# A nanobody against a dihydroneopterin aldolase/epimerase domain

An arginine near the end of a helix is the landmark of this site, which continues through the following loop and takes in the valine at the end of the chain. The target is a dihydroneopterin aldolase/epimerase domain-containing protein from Betaproteobacteria, and the binder is a nanobody. Every structure and every effect of a substitution described here is computed, not measured.

Target sequence: MIQNDCCGASTERLKMRTESYTGIELHALIGVFEWEREALRPLIFDIHLTAPVSLQLSRRKIAVQLTEWLKPCRYHLLEALAEYLAQCMLREWPCSRVVIGIEKPGALGDLARVGVQIARSV

Starting nanobody: QVQLQESGGGLVQPGGSLRLSCAASGFTFSDASMRWYRQAPGEEREFVAFISSKRGSTNYADSVKGRFTISRDNGKNTLYLQMNSLKPEDTAVYFCVALPKGLPPSWGQGTQVTVSS

Folding the sequences together gives this model.
């Protein structure tokens, strides 16, 4: 019988949870090459938010908000874009931690996947 | 340089009230979201309350909901936490936390709140 595999935590820790929203496809200006600067490019986002259970977001609300945050973006590097978006999420939502993954689908054809993942906390 | 200075902590009896203040400088306060966190001895820091930069929307830990109210005065660059119906389990150091636009999170030095009979 496993009796102590769950660490006792304060009520507040039991009220925080991580929600995951994966595979969100949006378009943004991203990349260093001239052809990348000439059109919006598809990006795939994976978002993991650690927040109070009272935070009620949905995949749709996240996609809408990311779309708005992406409008002024002119970053060259995925890392800079990811940092910007992580700070937007931490600033505008009551989350204590965000993990954001961003992938350029097919950026090198089938040779390699191009993406970043960062985690940021309050 | 971001500066956050908390005040208003102290010793109070159970059922009592305190109002914490956090004076902020070195960033555009109206563009920042603000938070209160707390840390009891031997515990990790825990979320207490959040107020957004835009519409002043708020969120609270379930343990304080209905008892604590976060608010901000953008004209005075000051964040507040009204704490009512205080309990011994609210005893902690309370930290003001700012998330300014374009800057990493910043933490104040904290103010002690002790709720004891």
């Amino acid at each position: 019988m496993i009796q102590n595999d769950c660490c006792g935590a304060s009520t507040e820790r039991l009220k925080m949870r991580t929600e995951s929203y994966t595979g969100i496809e949006l378009h943004a200006l991203i990349g260093v090459f001239e052809w990348e600067r000439e059109a919006l490019r598809p990006l795939i986002f994976d978002i993991h938010l650690t927040a109070p259970v009272s935070l009620q977001l949905s995949r749709r609300k996240i996609a809408v908000q990311l779309t708005e945050w992406l409008k002024p973006c002119r970053y060259h590097l995925l890392e800079a874009l990811a940092e910007y978006l992580a700070q937007c999420m931490l600033r505008e939502w009551p989350c204590s931690r965000v993990v954001i993954g961003i992938e350029k689908p097919g950026a090198l054809g089938d040779l390699a996947r191009v993406g970043v993942q960062i985690a940021r906390s309050v | 340089q971001v500066q956050l200075q908390e005040s208003g902590g102290g010793l109070v009896q159970p059922g009592g009230s305190l109002r914490l203040s956090c004076a902020a400088s070195g960033f555009t306060f109206s563009d920042a979201s603000m938070r209160w966190y707390r840390q009891a001895p031997g515990e990790e820091r825990e979320f207490v309350a959040f107020i957004s930069s835009k519409r002043g929307s708020t969120n609270y830990a379930d343990s304080v909901k209905g008892r604590f109210t976060i608010s901000r005065d953008n004209g005075k660059n000051t964040l507040y936490l009204q704490m009512n119906s205080l309990k011994p389990e609210d005893t902690a150091v309370y930290f003001c936390v700012a998330l300014p636009k374009g800057l990493p999170p910043s933490w104040g030095q904290g103010t002690q709140v002790t709720v004891s009979s």

Numbering runs sequentially along each chain, without an antibody scheme. Target residues are marked as such, and all others belong to the nanobody. Each mutant is made from and compared with the reference, the best design so far.

## CDR1 and CDR2 at the helix end

Q: S33 rests against target R91 and hydrogen-bonds to its backbone, while F50 covers target E92, W93 and P94. What does S33→A/F50→T do?

A: The pair is predicted to be harmful. A33 still touches target R91 but has no hydroxyl for the bond, and T50 reaches only target P94. Either loss could be responsible, and a new bond from Y37 to target S96 does not compensate.

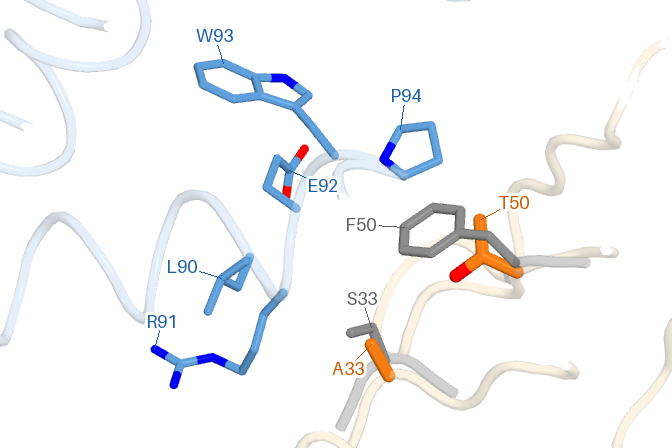
S33→A/F50→T beside target L90 to P94, with old side chains in gray, new ones in orange and target residues in blue. Throughout, dashed lines are the polar contacts of just the one model drawn; some don't hold up in repeat predictions, and the text doesn't count them.

Q: What if S33→L alone replaces the serine bonded to target R91?

A: Predicted affinity decreases sharply, and the nanobody cannot be placed reliably. Leucine offers no side-chain hydrogen bond and probably crowds the target backbone.

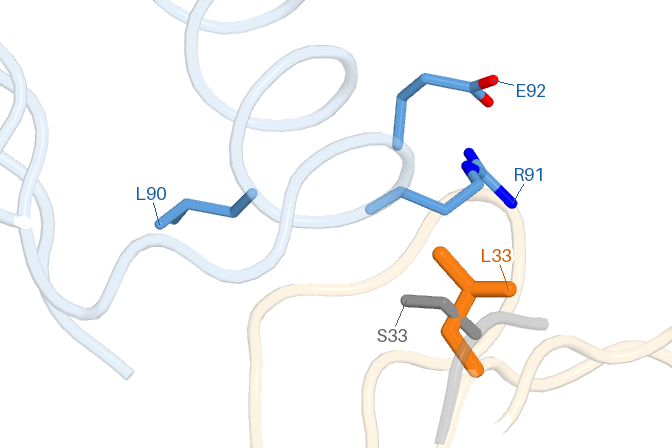
S33→L near target L90, R91 and E92.

Q: L99, in CDR3, lies against target L90 and R91. How does F50→T/L99→S fare, shrinking both it and the ring over target W93 and P94?

A: This mutant is expected to be a much weaker binder, with no dependable binding geometry. Removing two hydrophobic side chains at once plausibly leaves too little surface to bury.

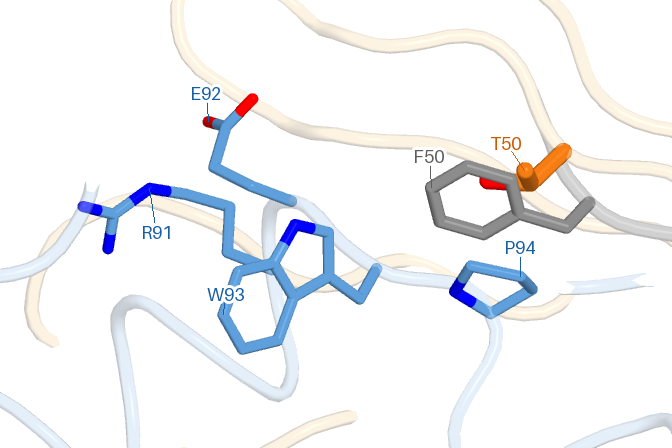
F50→T facing target R91, E92, W93 and P94.

Q: How does S33→Q, a longer polar side chain, compare with serine at the backbone of target R91?

A: It is predicted to be harmful. Q33 bonds to the backbone of both target L90 and R91, but L99 loses contact with target R91, and N59 loses its bond to target S54. The extra length seems to disturb the surrounding fit.

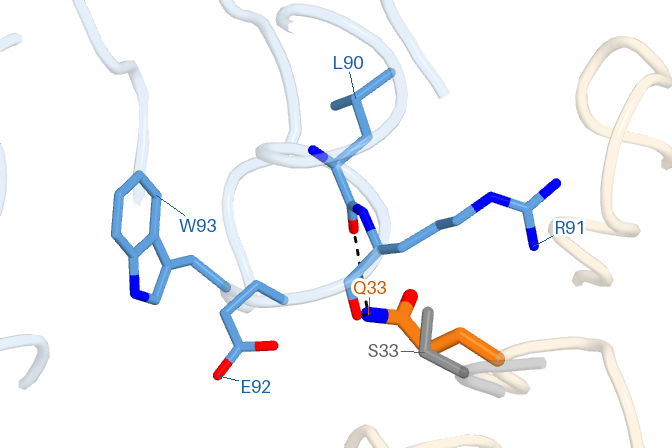
S33→Q alongside target L90, R91, E92 and W93.

Q: S53 hydrogen-bonds to target E92, and R55 has no lasting contact with the target. What comes of S53→A/R55→P?

A: Predicted affinity increases, and this mutant becomes the reference. The bond to target E92 disappears, neither new residue makes a steady contact, and framework F47 now touches target P94. Proline may stiffen CDR2, but the two effects cannot be separated here.

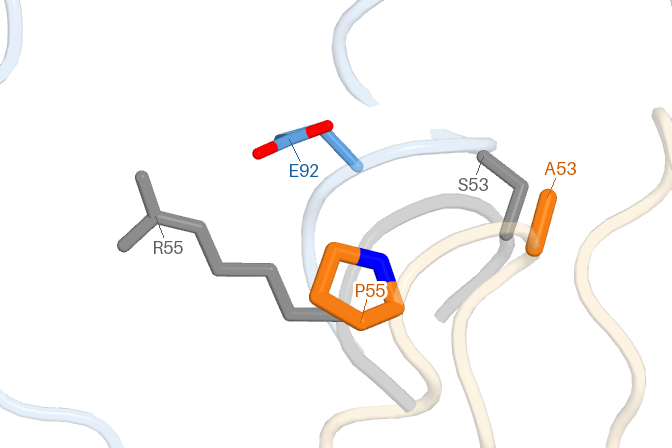
S53→A/R55→P with target E92.

## CDR3 along the helix

Q: L103 only grazes target Q87. Does L103→R make a difference?

A: It is predicted to be harmless but brings no gain, so the reference stays. Arginine is just as peripheral as leucine, suggesting that this side chain mostly faces solvent.

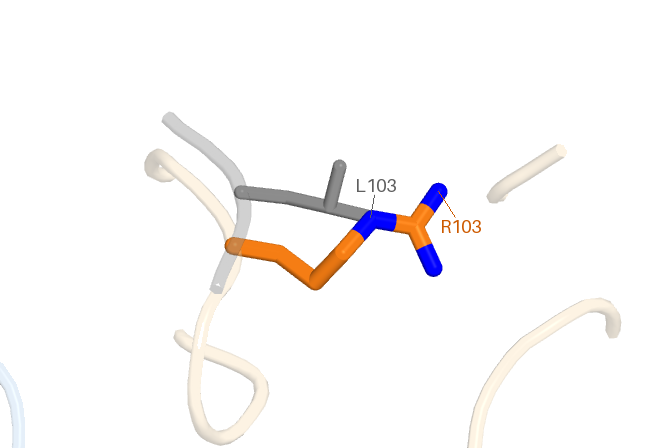
L103→R, with no target residue near enough to show.

Q: P100 brushes target R91, and K101 lies against it. What is the effect of P100→D/K101→W?

A: The mutant is expected to be a weaker binder. W101 spreads across target W69, C88 and R91, while D100 forms no salt bridge with that arginine and F47 leaves target P94. A broader contact need not be a better one, though either substitution could carry the cost.

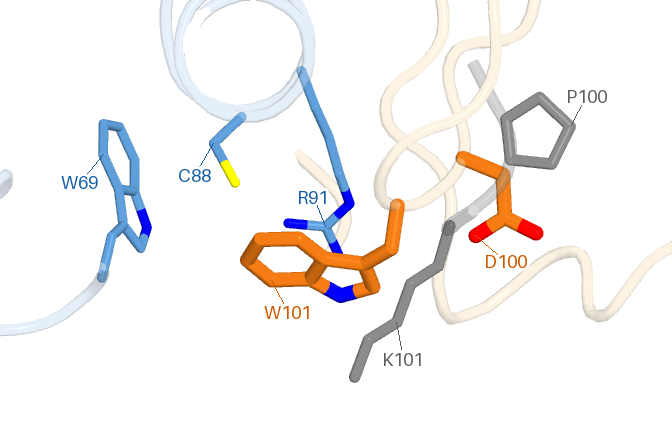
P100→D/K101→W near target W69, C88 and R91.

Q: And P100→A by itself, at the fringe of target R91?

A: Predicted affinity is essentially unchanged, and the reference is kept. Alanine makes the same glancing contact, so the proline ring appears dispensable.

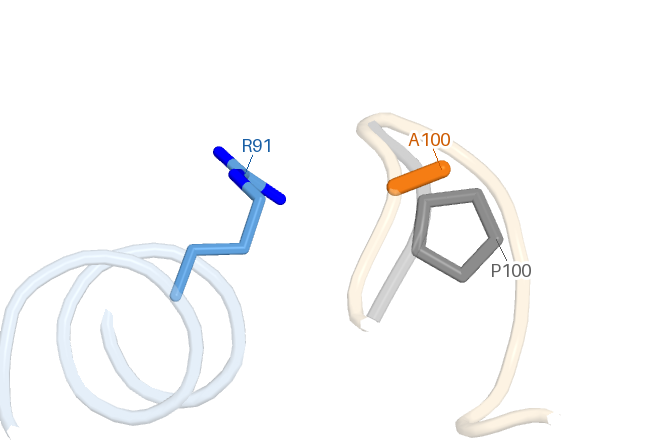
P100→A next to target R91.

## Around the turn that follows the helix

Q: What happens when S33→N puts an amide where serine bonds to target R91?

A: Predicted affinity decreases. N33 bonds to the backbone of target R91 and E92 but no longer nestles against the arginine. Nearby R35, which bonds to the backbone of target L90, W93 and C95, trades the last of these for target R91 and loses touch with target V122. As with glutamine, a larger polar residue seems to unsettle its neighbours.

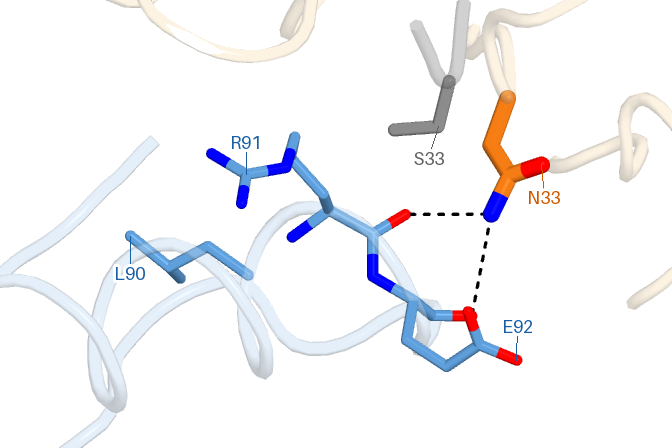
S33→N beside target L90, R91 and E92.

Q: In the reference, F50 sits on target W93 and P94. How does F50→K perform?

A: It is predicted to be harmful. K50 bonds to the backbone of target R91 and E92 and still touches target P94, but gives up target W93. A flexible, charged chain is probably a poor stand-in for a flat ring on this nonpolar patch.

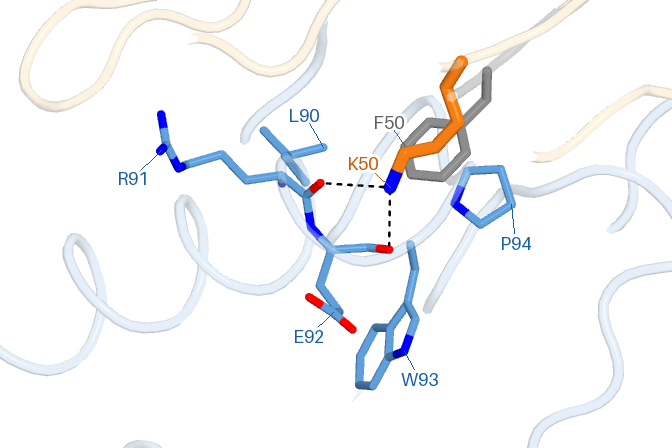
F50→K against target L90 to P94.

Q: P105 touches target V122, and S33 bonds to target R91. What follows from S33→D/P105→F?

A: A much weaker binder is expected, and no trustworthy complex emerges. Aspartate normally cannot donate a bond to a backbone carbonyl, and phenylalanine may crowd the target's terminus. Either could suffice.

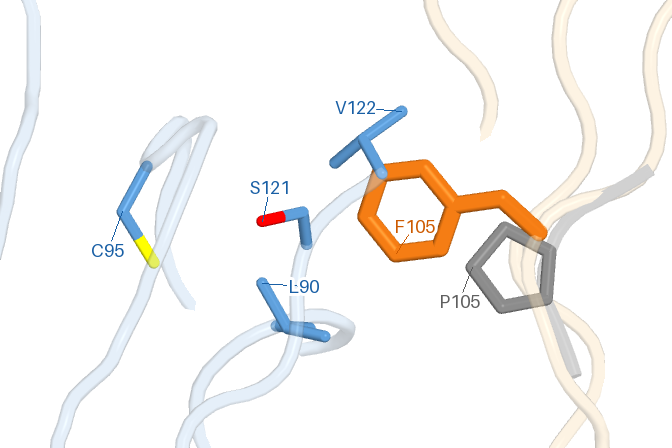
P105→F laid onto the reference pose, near target L90, C95, S121 and V122.

Q: G102 skims target R91, while F50 covers target W93 and P94. What about F50→V/G102→I?

A: Predicted affinity drops steeply, leaving the binding position uncertain. Valine is hydrophobic but lacks the ring's reach, and isoleucine may restrict a bend that glycine allows. Their shares of the loss are unknown.

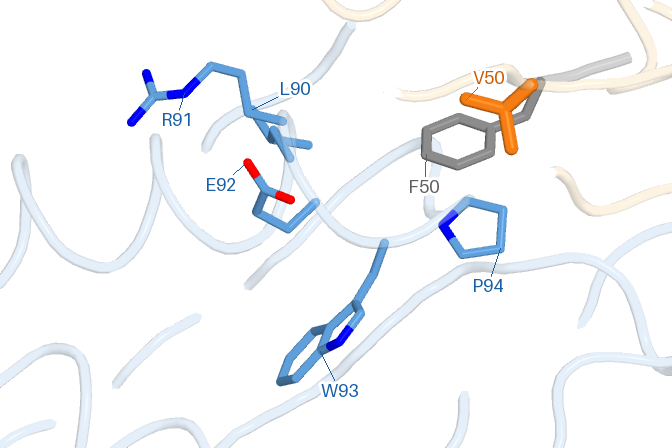
F50→V opposite target L90 to P94.

Q: R35 bonds to the backbone of target L90, W93 and C95 and touches target V122; L99 meets target L90, R91 and V122. How does R35→F/L99→F turn out?

A: It is predicted to be very harmful, with no convincing docked arrangement. Arginine can donate bonds to several carbonyls at once and phenylalanine to none, a likely cause, although position 99 changes too.

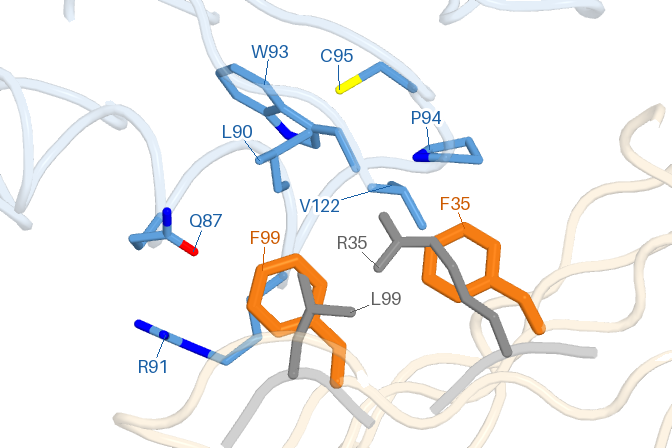
R35→F/L99→F among target L90, R91, W93, C95 and V122.

## The rim and the loops behind the contacts

Q: D31 and L103 make only faint contact, with target R91 and Q87 respectively. What does D31→Q/L103→G change?

A: The pair is predicted to be harmless, without displacing the reference. Both positions remain marginal, which probably explains why losing a charge and a bulky side chain matters so little.

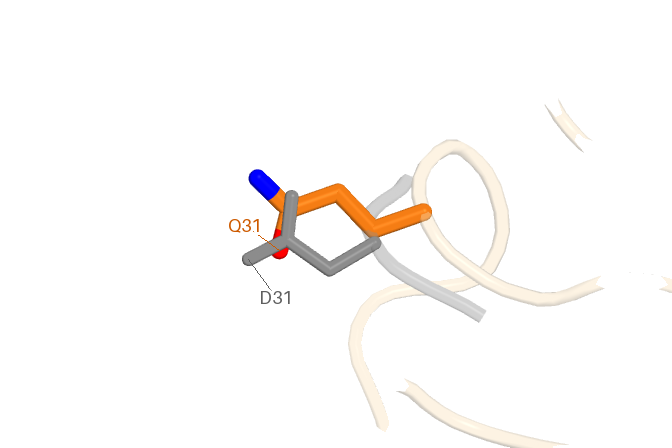
D31→Q, with no target residue within drawing range.

Q: What results from F50→E/P100→R, replacing the ring on target W93 and P94 and the proline skirting target R91?

A: Predicted affinity decreases greatly, and the complex has no well-defined pose. Glutamate would put a negative charge on a nonpolar patch near target E92, while R100 might repel target R91.

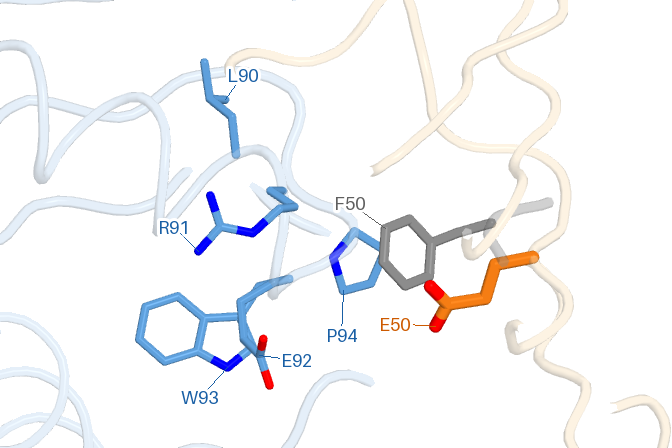
F50→E facing target L90 to P94.

Q: L99 fits among target L90, R91 and V122. What is the outcome of L99→Y?

A: This mutant is expected to be a weaker binder. Y99 keeps all three contacts and adds a hydrogen bond to target Q87, while F47 loses target P94. Accommodating the tyrosine may shift the nanobody, but the contacts give no clear explanation.

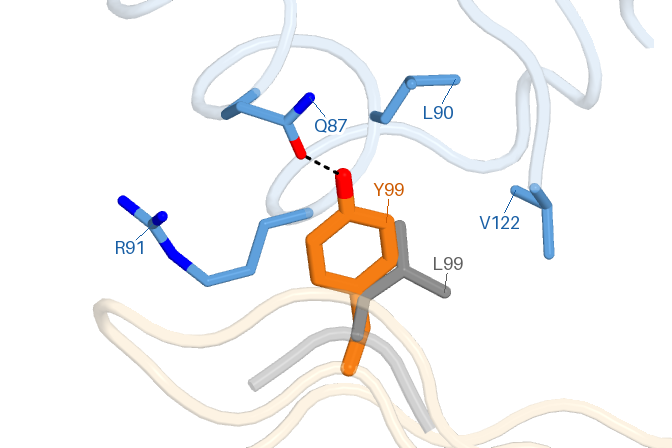
L99→Y with target Q87, L90, R91 and V122.

Q: Neither M34 nor T58 is in steady contact with the target. What does M34→F/T58→I do?

A: It is predicted to be helpful and becomes the new reference. Neither new side chain engages the target, but nanobody K54 gains a salt bridge to target E92. The effect is probably indirect, perhaps through how CDR1 and CDR2 are supported, and cannot be assigned to one substitution.

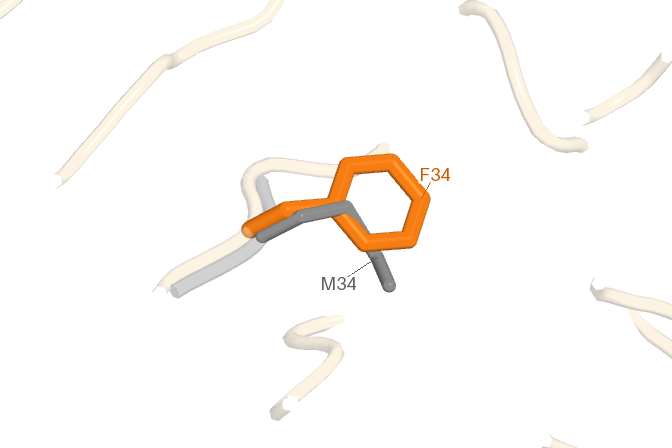
M34→F, with no target residue close enough to appear.

Q: How does L99→F/P100→L affect the leucine against target L90, R91 and V122 and the proline at the edge of target R91?

A: Predicted affinity holds about level, so the reference stands. F99 keeps leucine's partners and L100 stays peripheral. K101 gains target C88, while R35 and P105 lose target V122. Phenylalanine can fit here, which points toward R35→F as the main problem in the earlier pair, though the backgrounds differ.

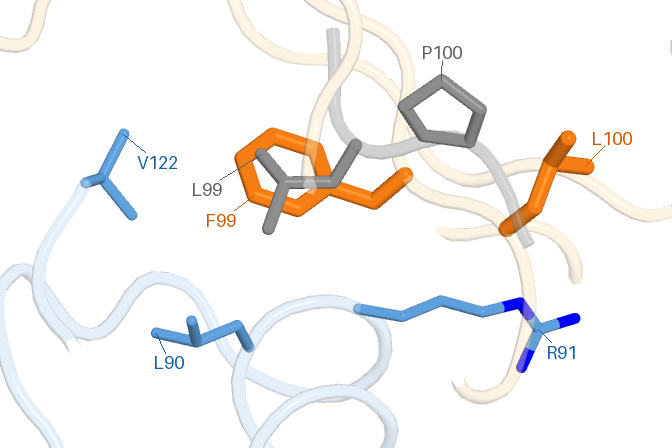
L99→F/P100→L near target L90, R91 and V122.

Q: A53 has no persistent target contact. What happens when A53→S brings back the original serine?

A: Predicted affinity increases, and the substitution is kept. S53 again hydrogen-bonds to target E92, the K54 salt bridge disappears, and F47 shifts from target P94 to target V53. The restored bond is the likely benefit, suggesting that the earlier gain from S53→A/R55→P owed more to the proline.

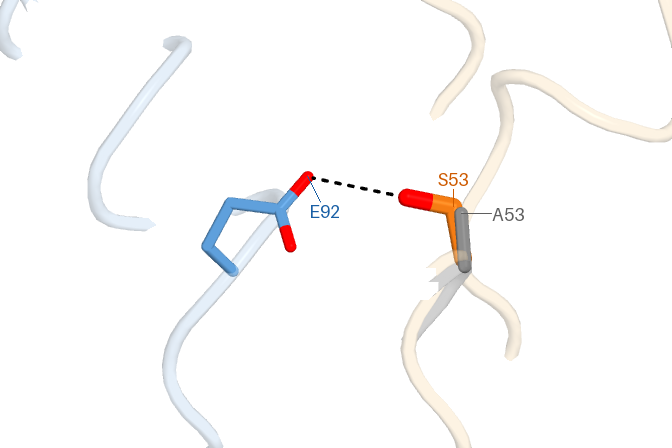
A53→S beside target E92.

## What this target wants from a binder

That last mutant is the best overall. It carries M34→F/R55→P/T58→I and is expected to be a much stronger binder than the starting nanobody, with a confidently predicted interface.

Final nanobody: QVQLQESGGGLVQPGGSLRLSCAASGFTFSDASFRWYRQAPGEEREFVAFISSKPGSINYADSVKGRFTISRDNGKNTLYLQMNSLKPEDTAVYFCVALPKGLPPSWGQGTQVTVSS

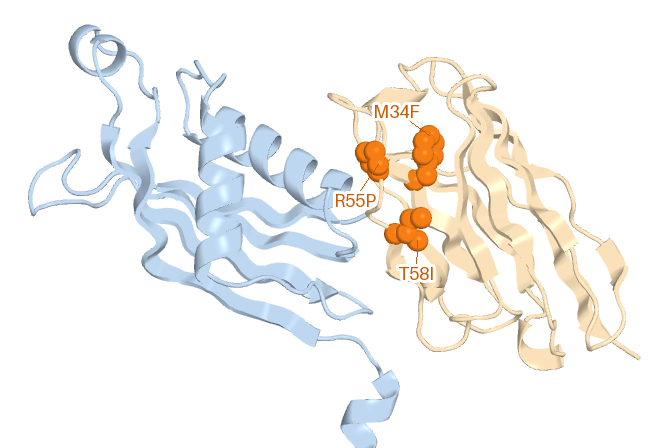
The whole final complex, with the target in pale blue, the nanobody in pale orange and side chains that differ from the start as orange spheres.

The predictions favor hydrogen-bond donors that fit the exposed backbone at the helix end: a small serine at 33 for target R91, and arginine at 35 for target L90, W93 and C95. They favor an aromatic ring at 50 over target W93 and P94, serine at 53 for target E92, and leucine at 99 against target L90 and R91, with phenylalanine tolerated there in one pairing. Y37, P105 and W107 surround target V122.

Positions 31, 100 and 103 accept some variety. The three retained substitutions make no steady target contact, so residues behind the interface also deserve attention.

The predictions argue against larger side chains at 33, small or charged ones at 50, tyrosine at 99 and, less directly, losing R35. Extra hydrogen bonds are not enough on their own: several mutants gain them, lose neighbouring contacts and are expected to bind more weakly.